The binding site on this target, an IS3 family transposase from Rothia, poses a problem of shape and polarity. Small side chains on one helix (A145, A149, A152) lie near a strand (W51 to S54) whose backbone can form hydrogen bonds, and near methionines M62 and M65. A binder must cover these nonpolar surfaces while accommodating the polar groups among them.

Target sequence: MDHRPDLVNRRFTADAPNRLWVADFTYVRTAGGFCYTAFITDVFSRKIVGWGVSSTMHTQGMPLMALKQALFEARRSVSGLTQVVHHSDRGSQYVAEDYTRELVQLGVWLSVGSTGDSYDNVLAESVNGAYKTELVRGRFFESVAQLGAATAGWVCWWNR

Starting binder: MTELEKLIQESKDTVREYVSLYQKFVADNPEYSEEDKEEIAINLLFQIGIHVLDKIEEYKRRQQ

The binder has two helices, and the second makes most of the contacts. All structures and binding effects here come from computation, and none from experiment. Each variant is compared with the reference, the best design so far. Residues belong to the binder unless identified as the target's.

## Variant 1: E17M and Q47W

E17 hydrogen-bonds to target S143 and rests on target A145. Q47 lies against the target's W51 and G52 and hydrogen-bonds to its V53 backbone. Together, the substitutions are predicted to destabilize the complex greatly. No reliable pose emerges, so any explanation is tentative, but a bulky indole may not fit where glutamine reaches the strand.

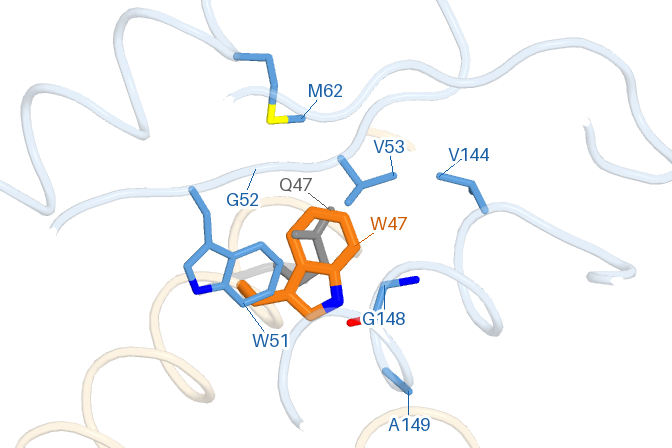
Q47W near target W51, G52 and V53, with the old side chain gray, the new one orange and target residues blue. In every panel, a dashed line is a polar contact in that particular model; the text goes by what most predictions agree on, which may be fewer bonds.

## Variant 2: D36E and I40E

D36 touches target C156 and forms a salt bridge with target R160, while I40 covers target A152, G153 and C156. The variant scores below the reference. E36 makes no lasting contact, and E40 only grazes target A152. A carboxylate is probably a poor cover for this nonpolar patch, and the lost salt bridge may add to the cost.

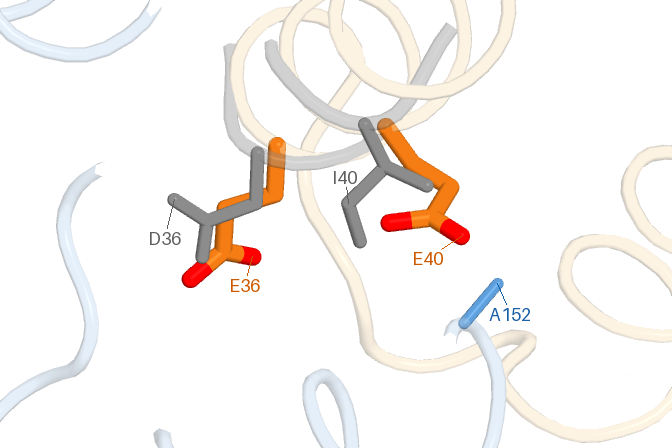
I40E and D36E with target A152, the old binder overlaid on the new pose.

## Variant 3: E39K and L44P

E39 just reaches target R160, and L44 sits on target A149 and A152. The predicted loss is large, and the binder cannot be placed with confidence. Proline lacks the backbone NH that a helix needs and may distort the main binding helix, although the charge reversal at 39 could also contribute.

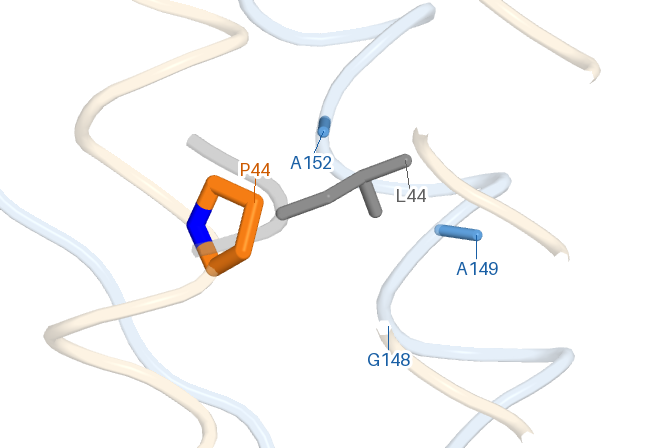
L44P beside target G148, A149 and A152.

## Variant 4: Y18I, F46K and D54E

Y18 contacts target A145, F46 lies over target M65 and Q69, and D54 hydrogen-bonds to target S54. The modelled interaction gets much weaker, with no dependable pose. Putting lysine's charge against a methionine is a plausible cause, but the three effects cannot be separated.

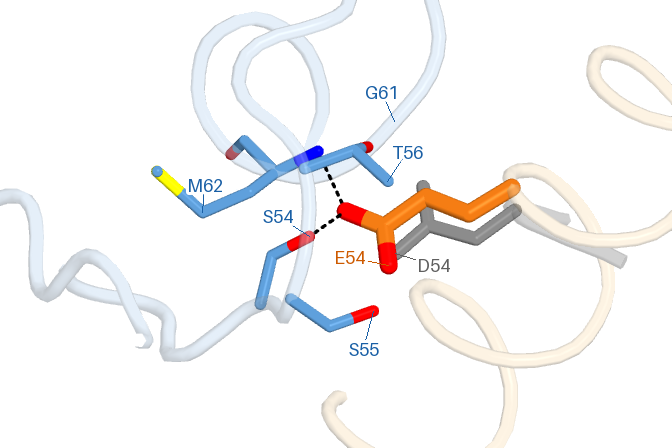
D54E near target S54, S55 and T56.

## Variant 5: L44A and Q47L

L44 covers target A149 and A152, and Q47 bonds to the backbone of target V53. This pair scores below the reference, and its binding geometry is uncertain. Alanine is likely too short to fill leucine's space, while leucine's side chain cannot make glutamine's hydrogen bond.

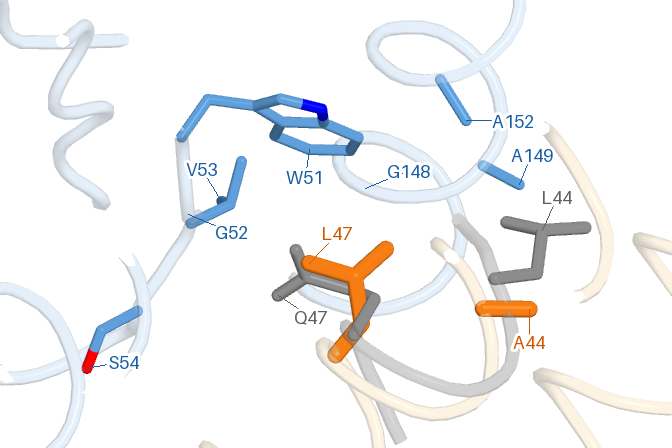
Q47L and L44A near target W51, V53, A149 and A152.

## Variant 6: L21I and Q47Y

L21 rests on target A145, Q146 and A149, and Q47 on the target strand. The result is a large predicted loss, without a trustworthy pose. Tyrosine has a polar hydroxyl, but its long, rigid ring probably cannot position it as glutamine positions its amide. Isoleucine's branching near the backbone may also hurt.

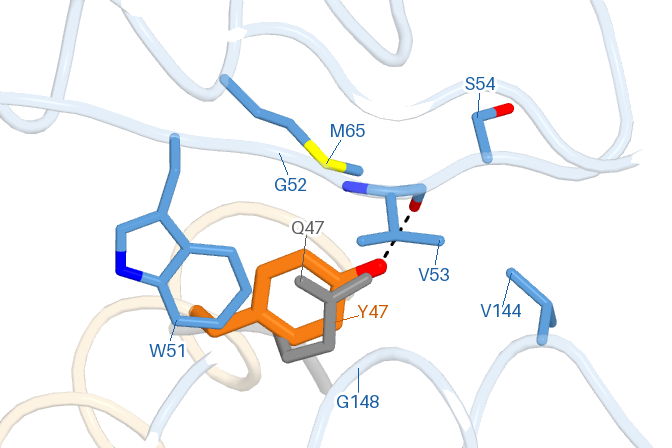
Q47Y near target W51, G52 and V53.

## Variant 7: E39Q and R61K

E39 has marginal contact with target R160, and R61 leans on target H58. The variant scores far above the reference and replaces it.

Q39 hydrogen-bonds to target E73 and R76, whereas K61 hardly reaches target H58. D54 also gains a hydrogen bond to target T56. A neutral amide can both donate and accept hydrogen bonds, so it may suit this mixed-charge spot better than a carboxylate, which target E73 would repel. Neither substitution is tested alone.

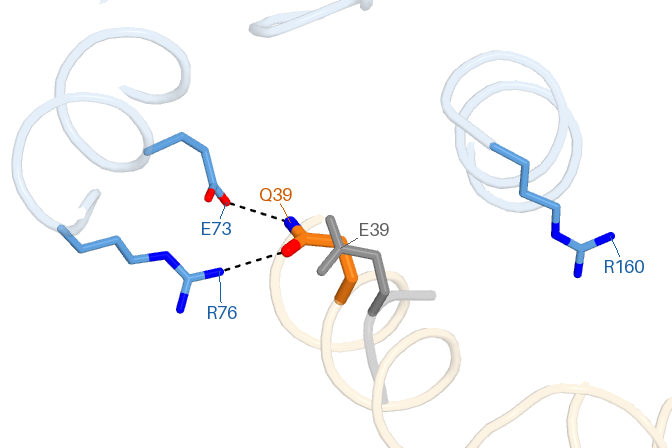
E39Q with target E73, R76 and R160.

## Variant 8: N43R, L53V and E57K

In the new reference, N43 touches target W51 and hydrogen-bonds to target Q69. L53 covers target M65, and E57 meets target H58. The modelled interaction becomes far weaker.

R43 keeps asparagine's contacts and adds a hydrogen bond to the backbone of target V49, and K57 still meets target H58. However, V53 and F46 both lose target M65, and Q39 loses its bond to target R76. An extra hydrogen bond apparently cannot offset these losses, and arginine may crowd the helix.

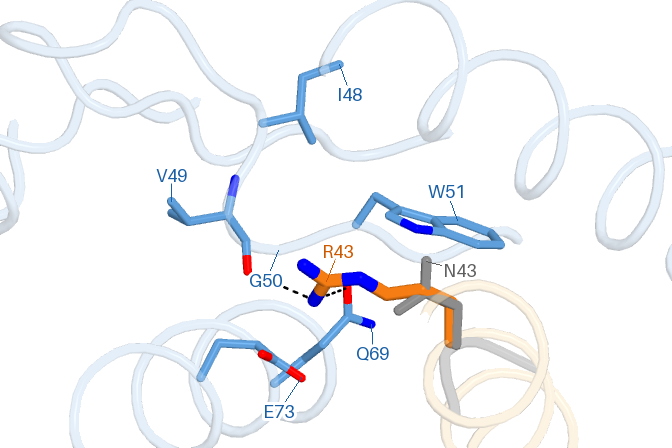
N43R with target V49, W51 and Q69.

## Variant 9: N43G and G49Q

N43 engages target W51 and Q69, while G49 scarcely reaches target M65. The substitutions are predicted to stabilize the complex, and both are carried forward.

G43 makes little contact, but Q49 lies against target M65, F46 gains target K68, and E38 forms a salt bridge with target R76. Q39 trades its hydrogen bonds for contact with target C156. Glycine usually costs helix stability, yet here it may let the helix settle closer, while glutamine removes a glycine elsewhere and adds surface.

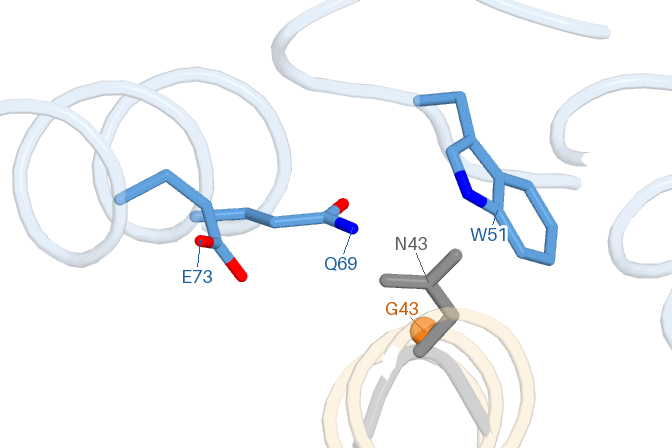
N43G with target W51, Q69 and E73.

## Variant 10: E38M and F46Q

E38 pairs with target R76, and F46 now spans target M65, K68, Q69 and F72. The variant scores below the reference. M38 finds no stable partner, and Q46 retains only target Q69, to which it hydrogen-bonds. That bond seems insufficient to replace a broad aromatic contact and a salt bridge.

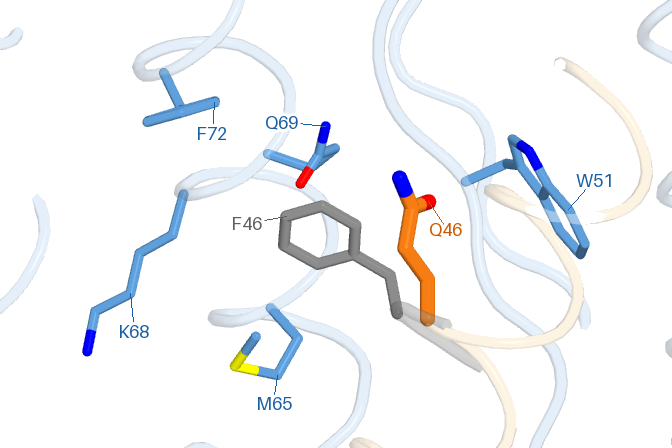
F46Q with target M65, K68, Q69 and F72.

## Variant 11: E17L, Y32F and I40M

E17 contacts target S143 and A145, Y32 in the connecting loop touches target C156, and I40 covers target A152, G153 and C156. Predicted binding is essentially unchanged, and the reference stays.

L17 rests on target A145 and A149, and F32 on target C156, W157 and R160. M40 keeps only target A152, and D36 loses its salt bridge. New nonpolar contacts may roughly balance the losses.

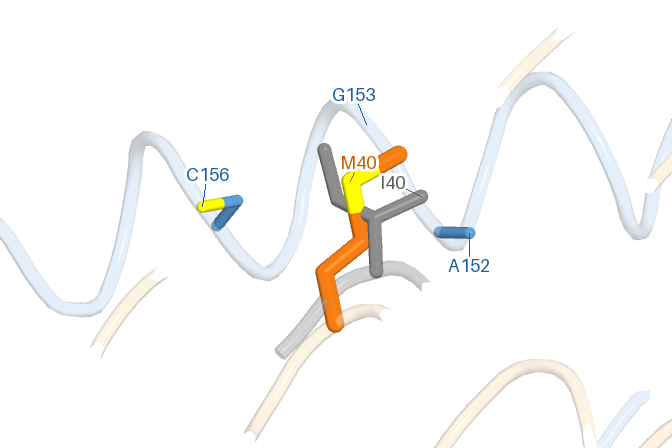
I40M with target A152, G153 and C156.

## Variant 12: F25W, Y32V and I40V

F25 touches target G153, Y32 meets target C156, and I40 contacts both, along with target A152. The modelled interaction gets stronger, making this the new reference.

V40 keeps target A152 and C156, while W25 and V32 only brush target G153 and R160, respectively. The contacts do not explain the gain, though smaller side chains at 32 and 40 might ease the fit.

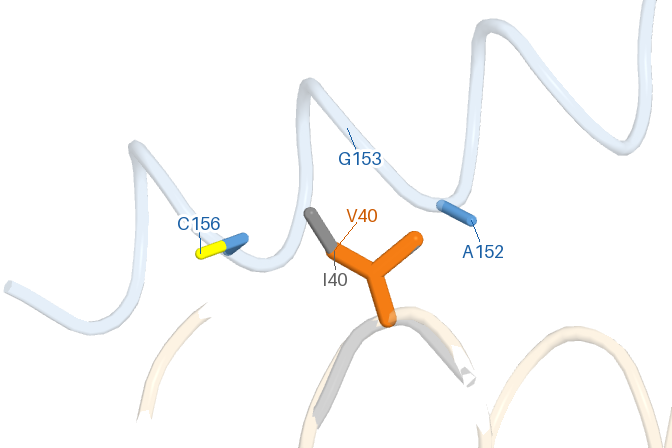
I40V with target A152, G153 and C156.

## Variant 13: I42L, L44F and F46M

I42 contacts target F72, L44 sits on target A149 and A152, and F46 spans target M65, K68, Q69 and F72. The outcome is a predicted loss.

F44 keeps both alanines, but L42 and M46 lose target F72, M46 also loses target K68, and the E38 salt bridge disappears. Preserving nonpolar character is apparently not enough, and side-chain shape probably matters too.

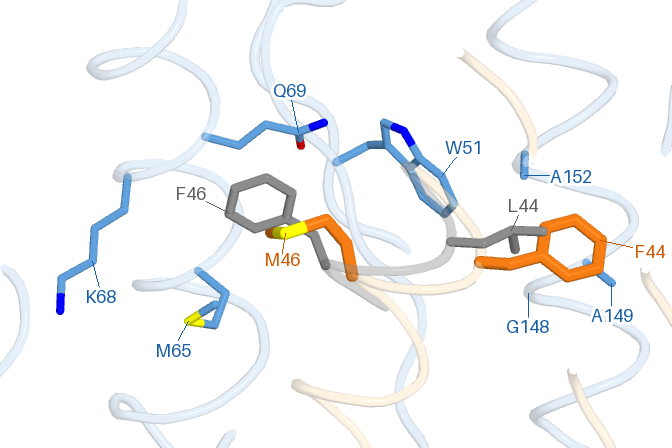
F46M and L44F with target M65, Q69, A149 and A152.

## Variant 14: Y18H and F46M

Y18 rests on target A145, and F46 on the target patch from M65 to F72. This combination is predicted to destabilize the complex. H18 keeps its contact, while M46 holds only target Q69, and I42 and E38 again lose their partners. The recurrence suggests that the ring at 46 helps seat its neighbors, although F46M is never tested alone.

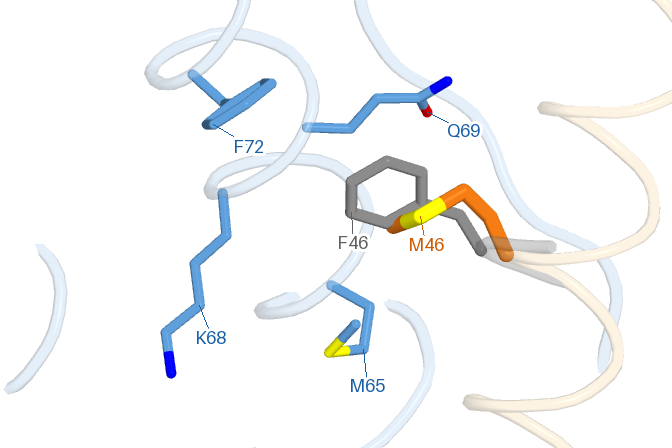
F46M with target M65, K68, Q69 and F72.

## Variant 15: W25K, D36E and H51D

W25 grazes target G153, D36 engages target C156 and R160, and H51 lies on target V144. The variant scores below the reference.

Unlike in variant 2, E36 preserves both contacts, including the salt bridge. K25 has no consistent partner, and D51 only skims target V53, V144 and A145. Placing a carboxylate beside these nonpolar residues is a likely cost.

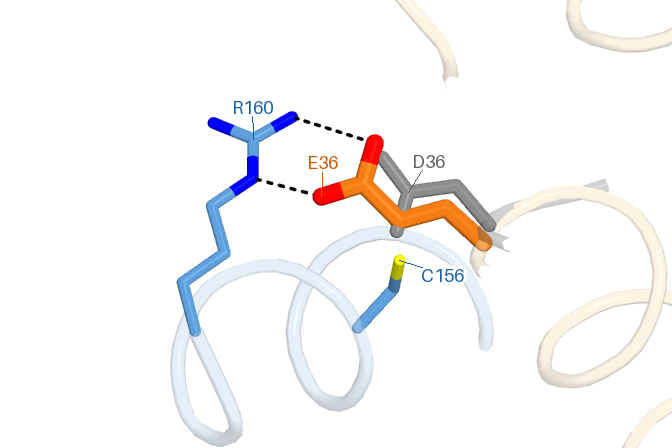
D36E with target C156 and R160.

## Variant 16: W25N, V32Y and G43Q

All three original residues make only faint contact: W25 with target G153, V32 with target R160, and G43 with target W51 and Q69. The predicted loss is large.

Y32 reaches target C156 and Q43 meets target W51, but N25 has no lasting contact, and L21, Q39 and V40 each lose one. As with arginine earlier, a long side chain at 43 may push the helix out of position.

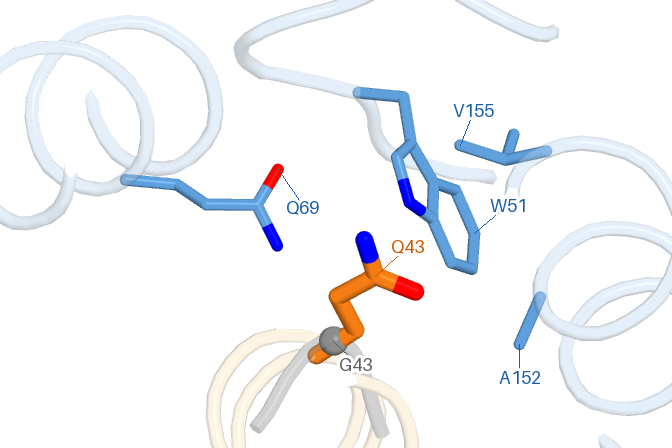
G43Q with target W51, Q69, A152 and V155.

## Variant 17: Q47M, I50F and D54F

Q47 touches target W51, V53 and G148 and bonds to the strand's backbone. I50 fits against target G52, M62 and M65, and D54 hydrogen-bonds to target S54. The variant scores far below the reference.

M47 keeps the packing without the hydrogen bond, and F54 barely reaches target T56. F50 contacts target G61 and M65, while F46, Q49 and L53 all lose that methionine. The ring may wedge its neighbors away, compounding the loss of polar anchors.

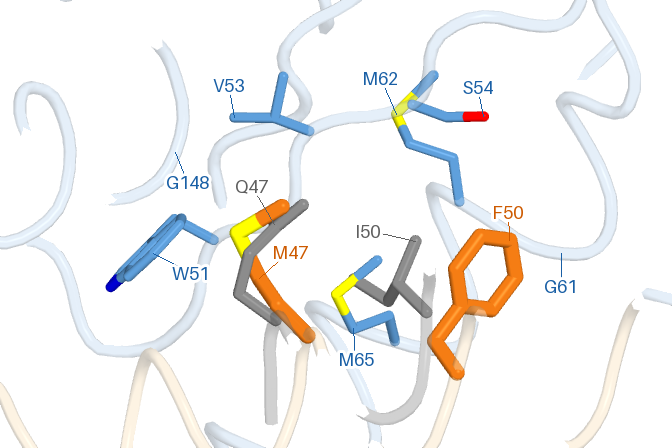
I50F and Q47M with target W51, V53, G61 and M65.

## What this target wants

The best design is variant 12, which carries F25W, Y32V, E39Q, I40V, N43G, G49Q and R61K. It scores far above the starting binder, and its interface is modelled with confidence.

Final binder: MTELEKLIQESKDTVREYVSLYQKWVADNPEVSEEDKEQVAIGLLFQIQIHVLDKIEEYKKRQQ

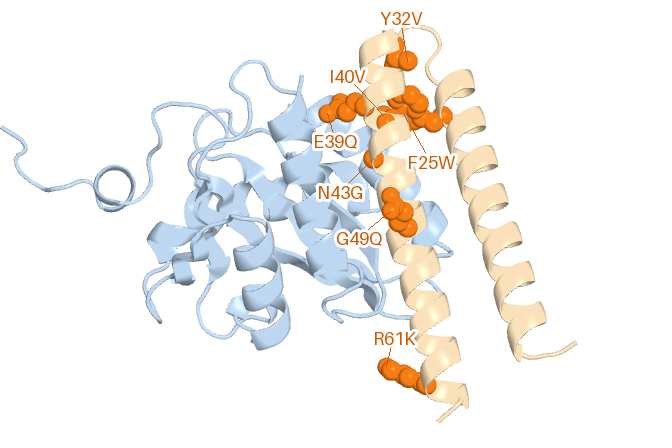
The final complex, with the target pale blue, the binder pale orange and side chains that differ from the start as orange spheres.

Because the substitutions come in groups, preferences at single positions are inferences. The predictions favor an interface built on the second helix, with glutamine at 47 bonding to the backbone of target V53. Every variant that replaces it scores lower. Around it, they favor an aromatic F46 across target M65 to F72, I42 against target F72, I50 and L53 on target M65, and V40 and L44 over the target's alanines. Y18 and L21 add cover from the first helix.

Toward the edges, the predictions favor acidic side chains at 36 and 38 for target R160 and R76, aspartate at 54 for target S54, and neutral glutamines at 39 and 49. Position 43 appears best kept small. They disfavor proline in the binding helix, charges on the nonpolar patches at 40, 46 and 51, and large rings at 47 and 50.